# Side-chain preferences of a minibinder against a methylmalonyl-CoA mutase domain

Target, a methylmalonyl-CoA mutase domain-containing protein from Actinomycetes: MSSRVLIAKPGLDGHDRGAKIVARTLRDAGFEVVFTGIRQRVDTIVATALQEDVAVVGLSILSGAHLALTTRVVEGLRAAGAEDIAVVVGGTIPPDDVPRMKAAGAAAVFPTGTPLDAIVAQMRALTAVVPASPATP

Starting design, a 93-residue minibinder: PSIEEAIEAFDKDPSDENARKLMRVIIEYPDQAEEVIKALYKKFPDKMPKLHDAMVEVKKEPHPELSEEEKAKQKEIMNAIIVKMIDIDEENQ

A model of the two together, with the target as the first chain:
């Protein structure tokens, strides 16, 4: 599992400044970042994640469609046999939706105001190839 | 205005203002929204992101004359329309 992450904006949301800042921040922190841009279909996101062999798919969603789009990406990855790819979601996500986002399969949720260094820390935890499971001898 | 009049206005001048006006009209006819969005996709496929963003902006507008119950119902309608626009866009790409 590499340190490669996919950052995508699914749906029709044209506002990409936050996603670009996150992508740049992750690159500066040493991640390999694939950024697909706006208006990405769910099936294109899934296919790109597989083609690029990413450890994490990060979705940037400001429209209020975050639960529906997250569910579809998680289901698409599962249908493709790629449950090991973690899905994280950022954007205008009400705190009350966070439990439902987690139940839908988001490994982490970054509501508006999440500090960039907290995002980096969580991405490191999700992309850490377990260097060896601590074998309890 | 009618849905048809709002569509015609947006066709003649696809400004942000006319996009928002069209979205406000669609909210008044939630039973027709899916059919209208499909028609909009056929007529303006390249402008669907603008129309989507217009609905997101309409959702942010203050509505001081609406009760809290009316505001909540209107937001529910707008969110459903946003999800439908996304669904139709994906079906037609």
């Amino acid at each position: 599992m590499s340190s490669r992450v996919l950052i995508a904006k699914p749906g029709l949301d044209g506002h990409d400044r936050g996603a670009k800042i996150v992508a740049r921040t992750l690159r500066d922190a040493g991640f390999e970042v694939v950024f697909t841009g706006i208006r990405q279909r769910v099936d294109t996101i899934v296919a790109t994640a597989l083609q690029e062999d990413v450890a994490v798919v990060g979705l940037s969603i400001l429209s209020g469609a975050h639960l529906a789009l997250t569910t579809r990406v998680v289901e698409g990855l599962r249908a493709a046999g790629a449950e090991d790819i973690a899905v994280v979601v950022g954007g205008t996500i009400p705190p009350d939706d966070v439990p439902r986002m987690k139940a839908a399969g988001a490994a982490a949720v970054f509501p508006t105001g999440t500090p960039l260094d907290a995002i980096v820390a969580q991405m490191r935890a999700l992309t850490a190839v377990v260097p060896a499971s601590p074998a309890t001898p | 205005p009618s849905i048809e009049e709002a569509i015609e206005a947006f066709d003649k001048d696809p400004s942000d203002e006319n996009a928002r006006k069209l979205m406000r009209v669609i909210i008044e006819y939630p039973d027709q929204a899916e059919e209208v969005i499909k028609a909009l996709y056929k007529k303006f496929p390249d402008k669907m992101p603008k129309l989507h963003d217009a609905m997101v902006e309409v959702k942010k507008e203050p509505h001081p004359e609406l009760s809290e119950e009316e505001k909540a119902k209107q937001k529910e309608i707008m969110n459903a329309i946003i999800v439908k626009m996304i669904d139709i866009d994906e079906e037609n790409q």

The site on the target comprises loop residues G11–D13, R39–R41 and L62–A65, together with helical residues A68, L69, R72 and R100. It mixes nonpolar side chains and exposed backbone with several arginines. The binder approaches mainly through helix 4, which lies against target L12 and S63, and helix 5, which also reaches A65, L69 and R72.

All structures and changes in binding described here are computational predictions rather than experimental observations. Each variant is made from, and compared with, the best design up to that point, called the working design.

## Packing around target L12 and S63

H52Y is expected to hurt binding. The binder's H52, on helix 4, packs against target L12 and D13, whereas the tyrosine variant has no reliably modelled pose. The longer ring may be difficult to fit against this loop.

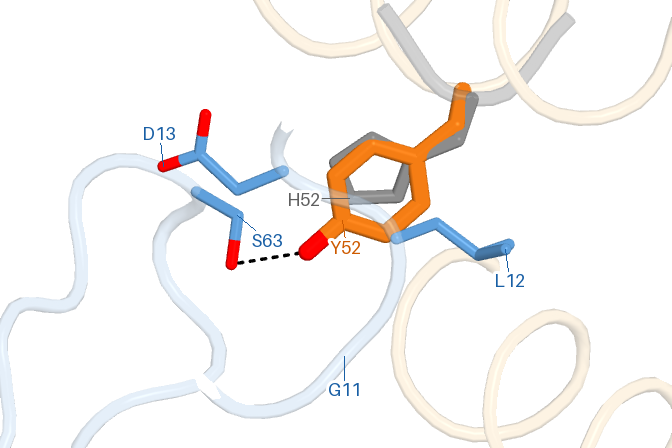
H52Y near target G11, L12, D13 and S63, with the old side chain in gray, the new one in orange and target residues in blue. Throughout, dashed lines are the polar contacts of just the one model drawn; the discussion ignores those that don't recur across predictions.

I82T, on helix 5, is predicted to be tolerated, with no clear gain, so I82 stays. Isoleucine packs against target S63, while threonine only grazes S63 and A65, and binder P49 loses its contact with target R39. Full nonpolar bulk at position 82 therefore appears dispensable.

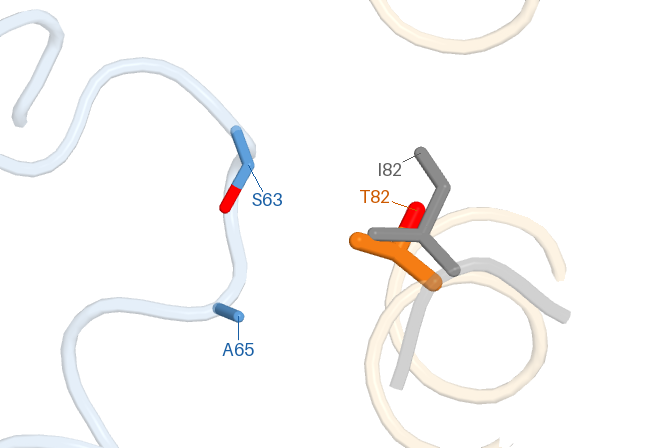
I82T beside target S63 and A65.

The M85L variant is predicted to bind better and becomes the working design. Both side chains make only glancing contact with target L12 from helix 5. Elsewhere, binder I86 gains packing on L12, and binder D53 no longer sits close to the like-charged target D13, although P49 loses packing on L12 and Q93 on R41. The benefit may thus be indirect, arising from a small adjustment in how the helices sit.

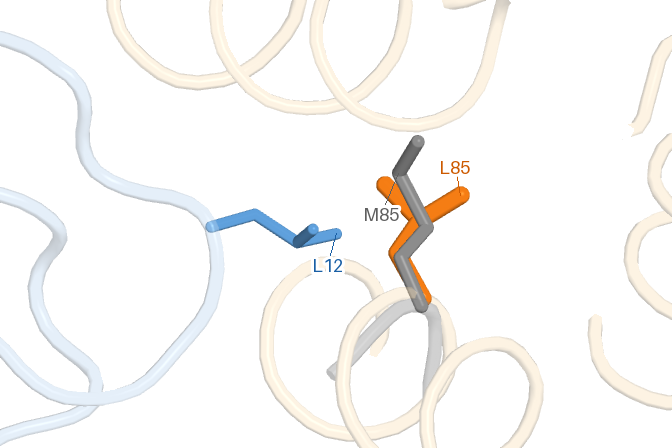
M85L beside target L12.

With V56T, predicted affinity is lower. Valine on helix 4 packs against target S63, and the threonine variant cannot be placed with confidence. Since the two are nearly the same shape, the result suggests that a hydroxyl is a poor substitute for a methyl group here, even opposite a serine.

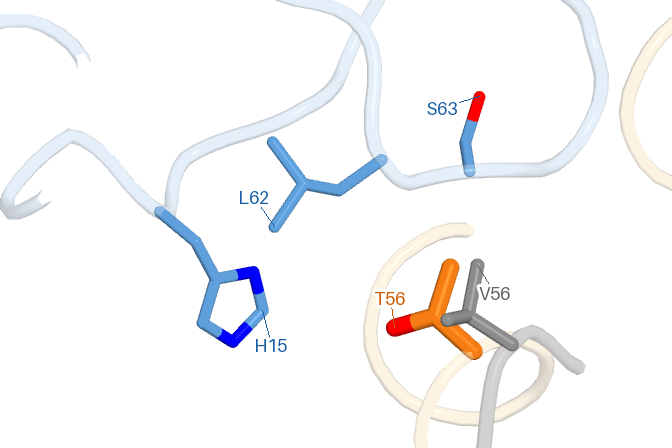
V56T with target H15, L62 and S63.

I86V is predicted to be damaging. From helix 5, isoleucine packs on target G11, L12 and L69, and shortening it by one carbon leaves the binding pose uncertain. Its full length may be needed to reach the surface beside G11, which has no side chain to meet it.

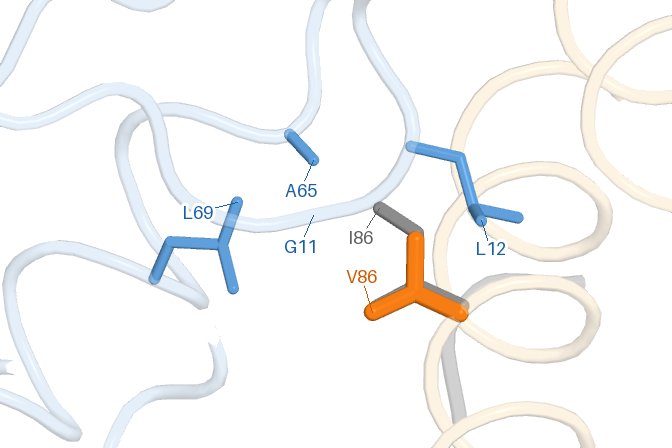
I86V among target G11, L12, A65 and L69.

## Helix 5 and the neighboring helix 4 contacts

The variant combining D87E and D89V is expected to be a stronger binder, and both mutations are carried forward. On helix 5, D87 forms a salt bridge with target R72. E87 has no persistent target contact, and binder E90 pairs with R72 instead. V89 packs on target L12 as D89 does, but offers a nonpolar surface that plausibly suits leucine better. This comparison cannot separate the two contributions.

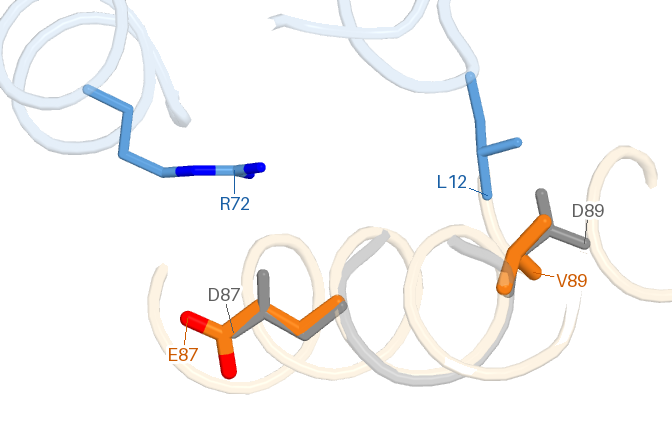
D89V and D87E with target L12 and R72.

Together, I82L and I86M are predicted to be severely damaging. The isoleucines pack on target S63 and on G11, L12 and L69, respectively, and no dependable pose remains after their replacement. Both new residues are hydrophobic, so shape may matter as well as nonpolar character, though neither mutation can be blamed individually.

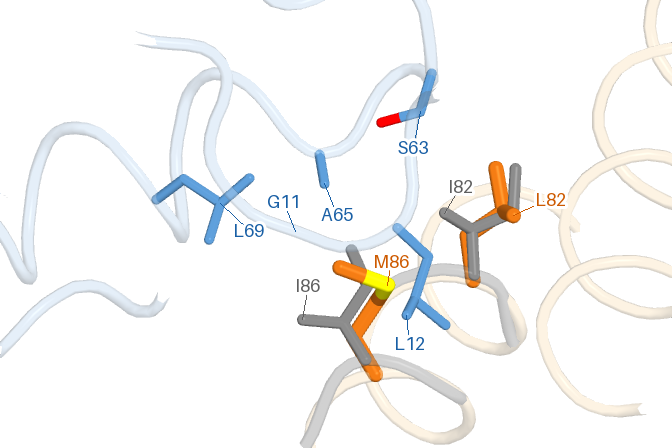
I86M and I82L, laid onto the earlier design's pose, with target G11, L12, S63, A65 and L69.

H52F paired with V89I is predicted to bind far worse. In the working design, H52 packs on target L12 and D13, and V89 on L12. The variant has no well-defined placement. Enlarging both side chains could crowd L12, and the result is consistent with H52Y, but it does not establish the effect of V89I alone.

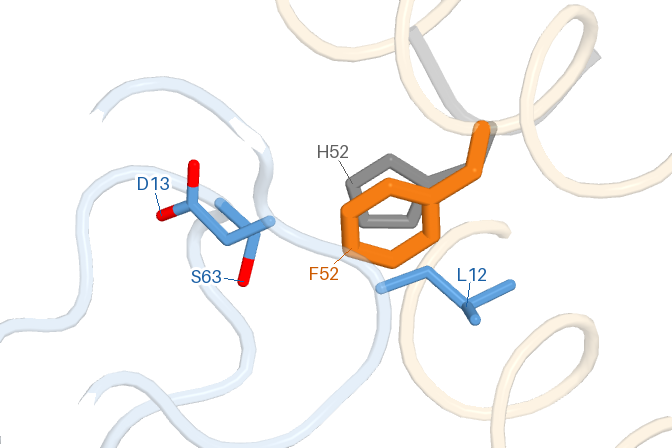
H52F near target L12, D13 and S63.

Predicted affinity is much lower for N79H. Asparagine on helix 5 lies against target G64, while the histidine variant yields no trustworthy pose. A rigid ring may be poorly accommodated so close to the target backbone.

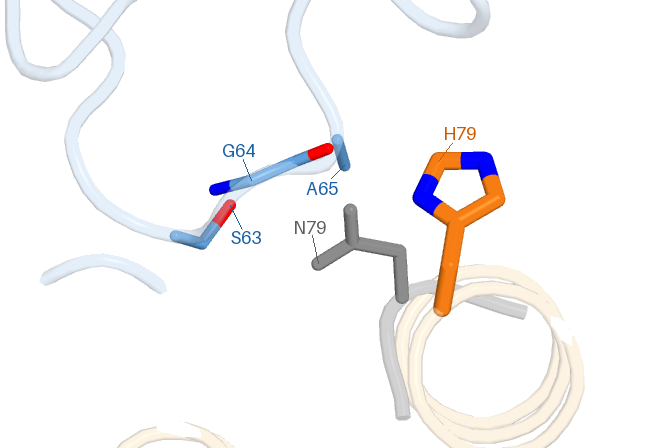
N79H with target S63, G64 and A65.

## The R39 and L12 side and the binder's periphery

P49I is expected to help greatly and enters the working design. Both residues pack on target R39 from helix 4, and a salt bridge appears some distance away, between binder E76 and target R100. Isoleucine may offer more nonpolar surface to the arginine's aliphatic stem, and replacing proline also frees the local backbone. The contacts alone do not account for so large a gain.

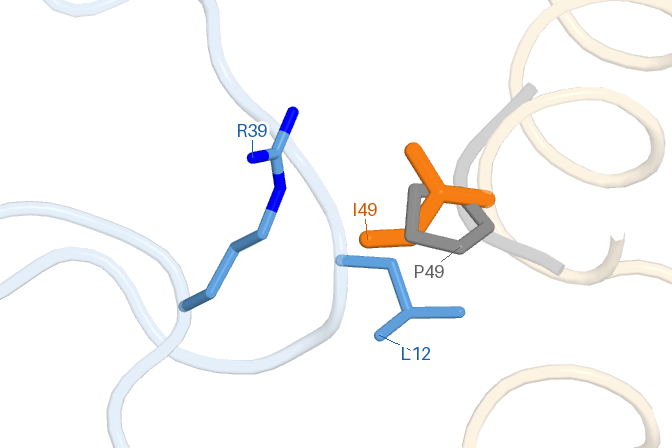
P49I beside target L12 and R39.

The V89A variant is expected to be a weaker binder, so valine is retained. Alanine still packs against target L12, but its single methyl group presumably covers less of the leucine.

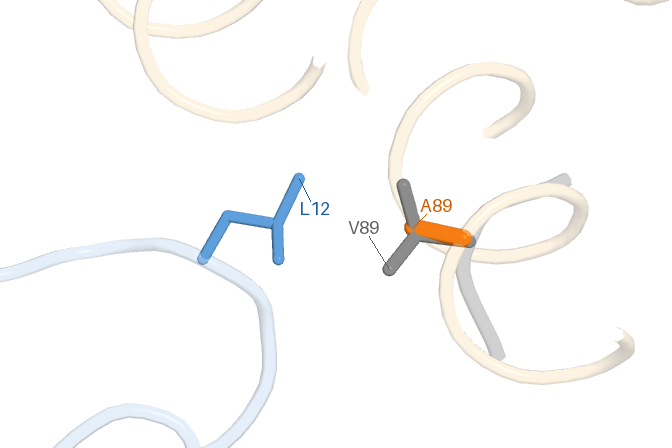
V89A beside target L12.

K47Q is predicted to be tolerated without improving binding, and is not adopted. This binder loop position makes no lasting target contact as either lysine or glutamine, which probably explains why removing its charge matters little.

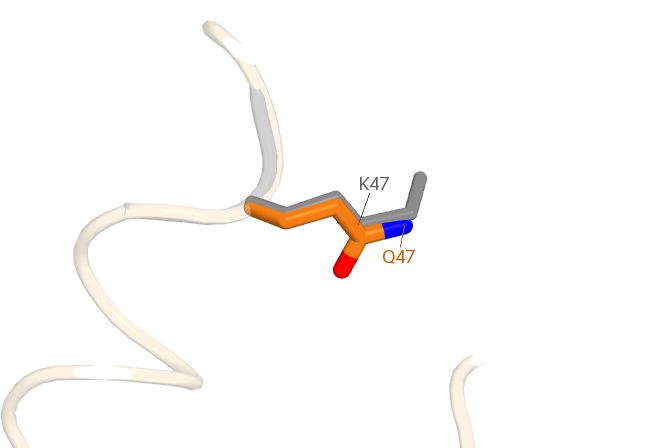
K47Q, with no target residue near enough to be drawn.

For Q74N, predicted affinity is essentially unchanged, and Q74 is kept. Although the position is on helix 5, neither the longer nor the shorter amide steadily engages the target.

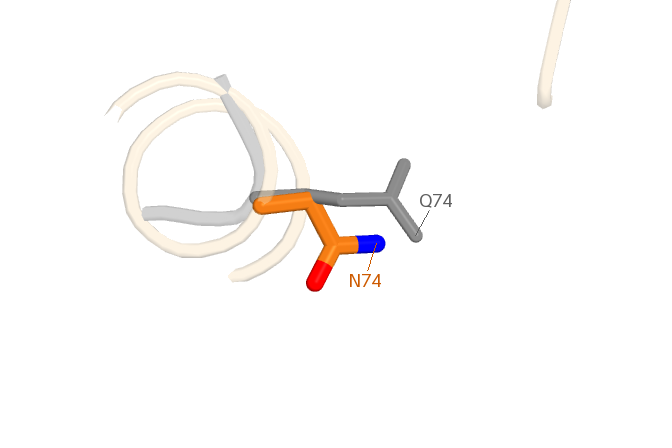
Q74N, with no target residue within drawing range.

## The S63–G64 loop and the charged rim

N79Q combined with V89D is expected to hurt. Q79 keeps the packing on target G64 and adds hydrogen bonds to the S63 and G64 backbone, while D89 keeps the packing on L12 and adds a salt bridge with R39. Binder P45, M48 and I49 also gain contacts, with target R39, L12 and I38, respectively.

However, binder K59 loses its hydrogen bond to the S63 backbone, I82 its packing on S63, and E76 its salt bridge with R100. The binder may be shifting in a way that costs more than the new bonds return, but the mutation responsible is not isolated.

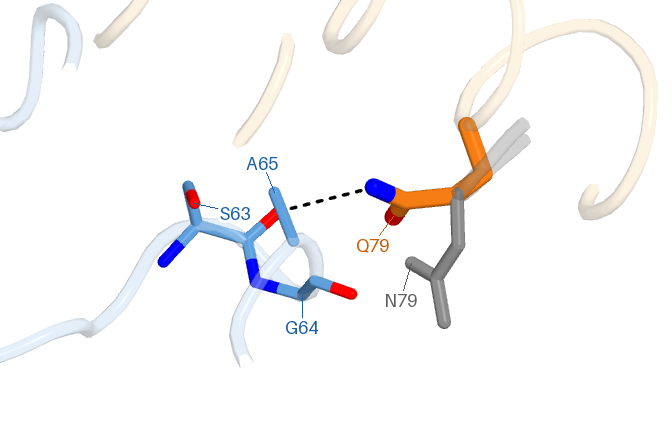
N79Q with target S63, G64 and A65.

D53F is predicted to be strongly damaging. Aspartate on helix 4 only brushes target L12, yet with phenylalanine the complex cannot be modelled confidently. The slight contact evidently does not imply spare room, and a bulky ring may interfere with the L12–G14 loop.

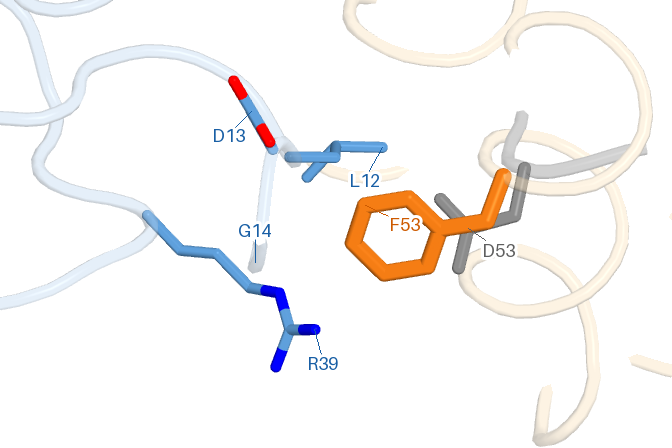
D53F near target L12, D13, G14 and R39.

The V56Y variant is predicted to bind worse. Tyrosine preserves valine's packing on target S63 and also reaches H15, so the contacts offer no direct explanation. Taken with V56T, the result suggests a preference for a compact, wholly nonpolar side chain.

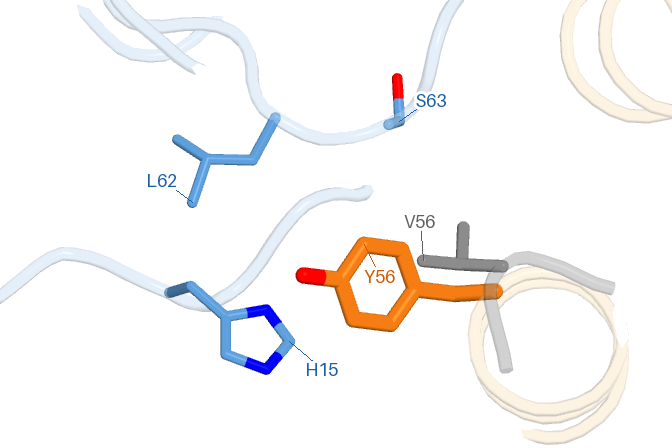
V56Y with target H15, L62 and S63.

E87D is predicted to be advantageous and is adopted, restoring the starting residue. Whereas E87 has no stable target partner, D87 forms a salt bridge with R72, which binder E90 gives up. Binder N79 gains a hydrogen bond to the target G64 backbone, and I86 loses its packing on L69. The shorter acid seems better placed to meet R72. This also hints that the earlier gain from D87E with D89V came from the valine, although the background has since changed.

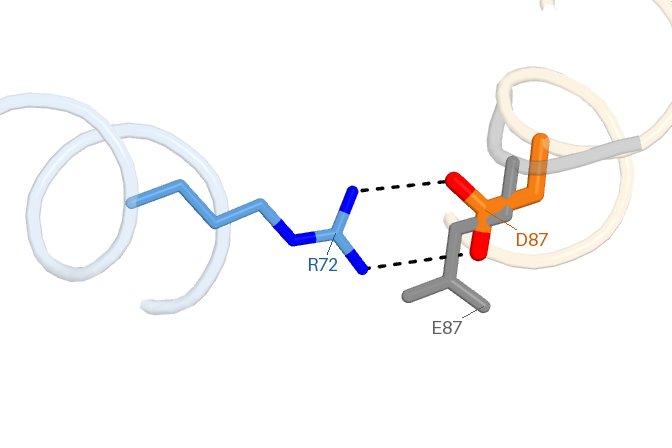
E87D beside target R72.

N79T is predicted to bind about as well as the working design, which keeps N79. Asparagine packs on target G64 and hydrogen-bonds to its backbone, while threonine makes only marginal contact. The K59–S63, E76–R100 and V83–A65 contacts (binder residue first) also disappear. The contacts do not explain the neutral result, but they caution against treating any of these interactions as essential.

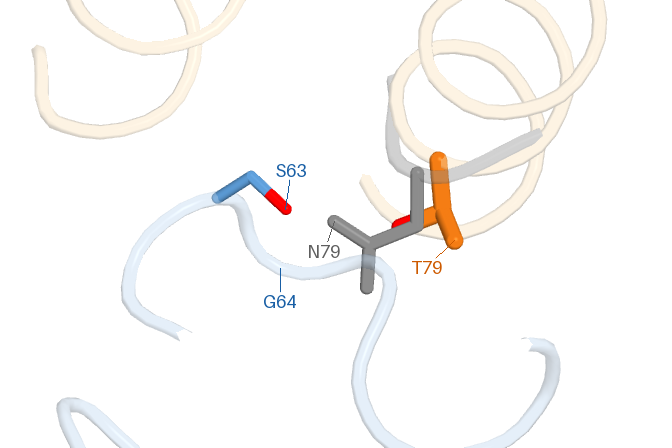
N79T beside target S63 and G64.

## The interface as a whole

The best design overall carries P49I, M85L and D89V: PSIEEAIEAFDKDPSDENARKLMRVIIEYPDQAEEVIKALYKKFPDKMIKLHDAMVEVKKEPHPELSEEEKAKQKEIMNAIIVKLIDIVEENQ

It is predicted to bind far better than the starting design, and its interface is modelled with confidence.

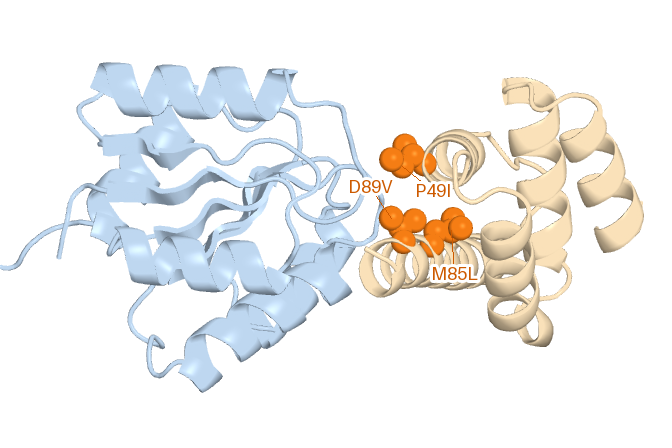
The whole final complex, with the target in pale blue, the binder in pale orange and side chains that differ from the start as orange spheres.

The predictions favor close-fitting side chains around target L12, which is contacted by binder I49, H52, I86 and V89. They prefer isoleucine to proline at 49, where it also meets R39, histidine to tyrosine at 52, isoleucine to valine at 86, and valine to alanine at 89. Just outside this cluster, leucine is preferred to methionine at 85.

Along target S63–A68, the favored arrangement has a small nonpolar V56 against S63, with V83 covering A65 and A68. Binder position 82 accepts isoleucine or threonine, and position 79 asparagine or threonine. At the rim, aspartate is favored over glutamate at 87, opposite target R72. Binder E76 pairs with R100, K59 bonds to the S63 backbone, and E90 and Q93 hydrogen-bond to R41, though these binder positions are not varied.

The predictions argue against bulkier rings at binder positions 52, 53, 56 and 79, a hydroxyl at 56, and shortening at 86 or 89. They favor preserving the fit against the target's loops over simply adding contacts.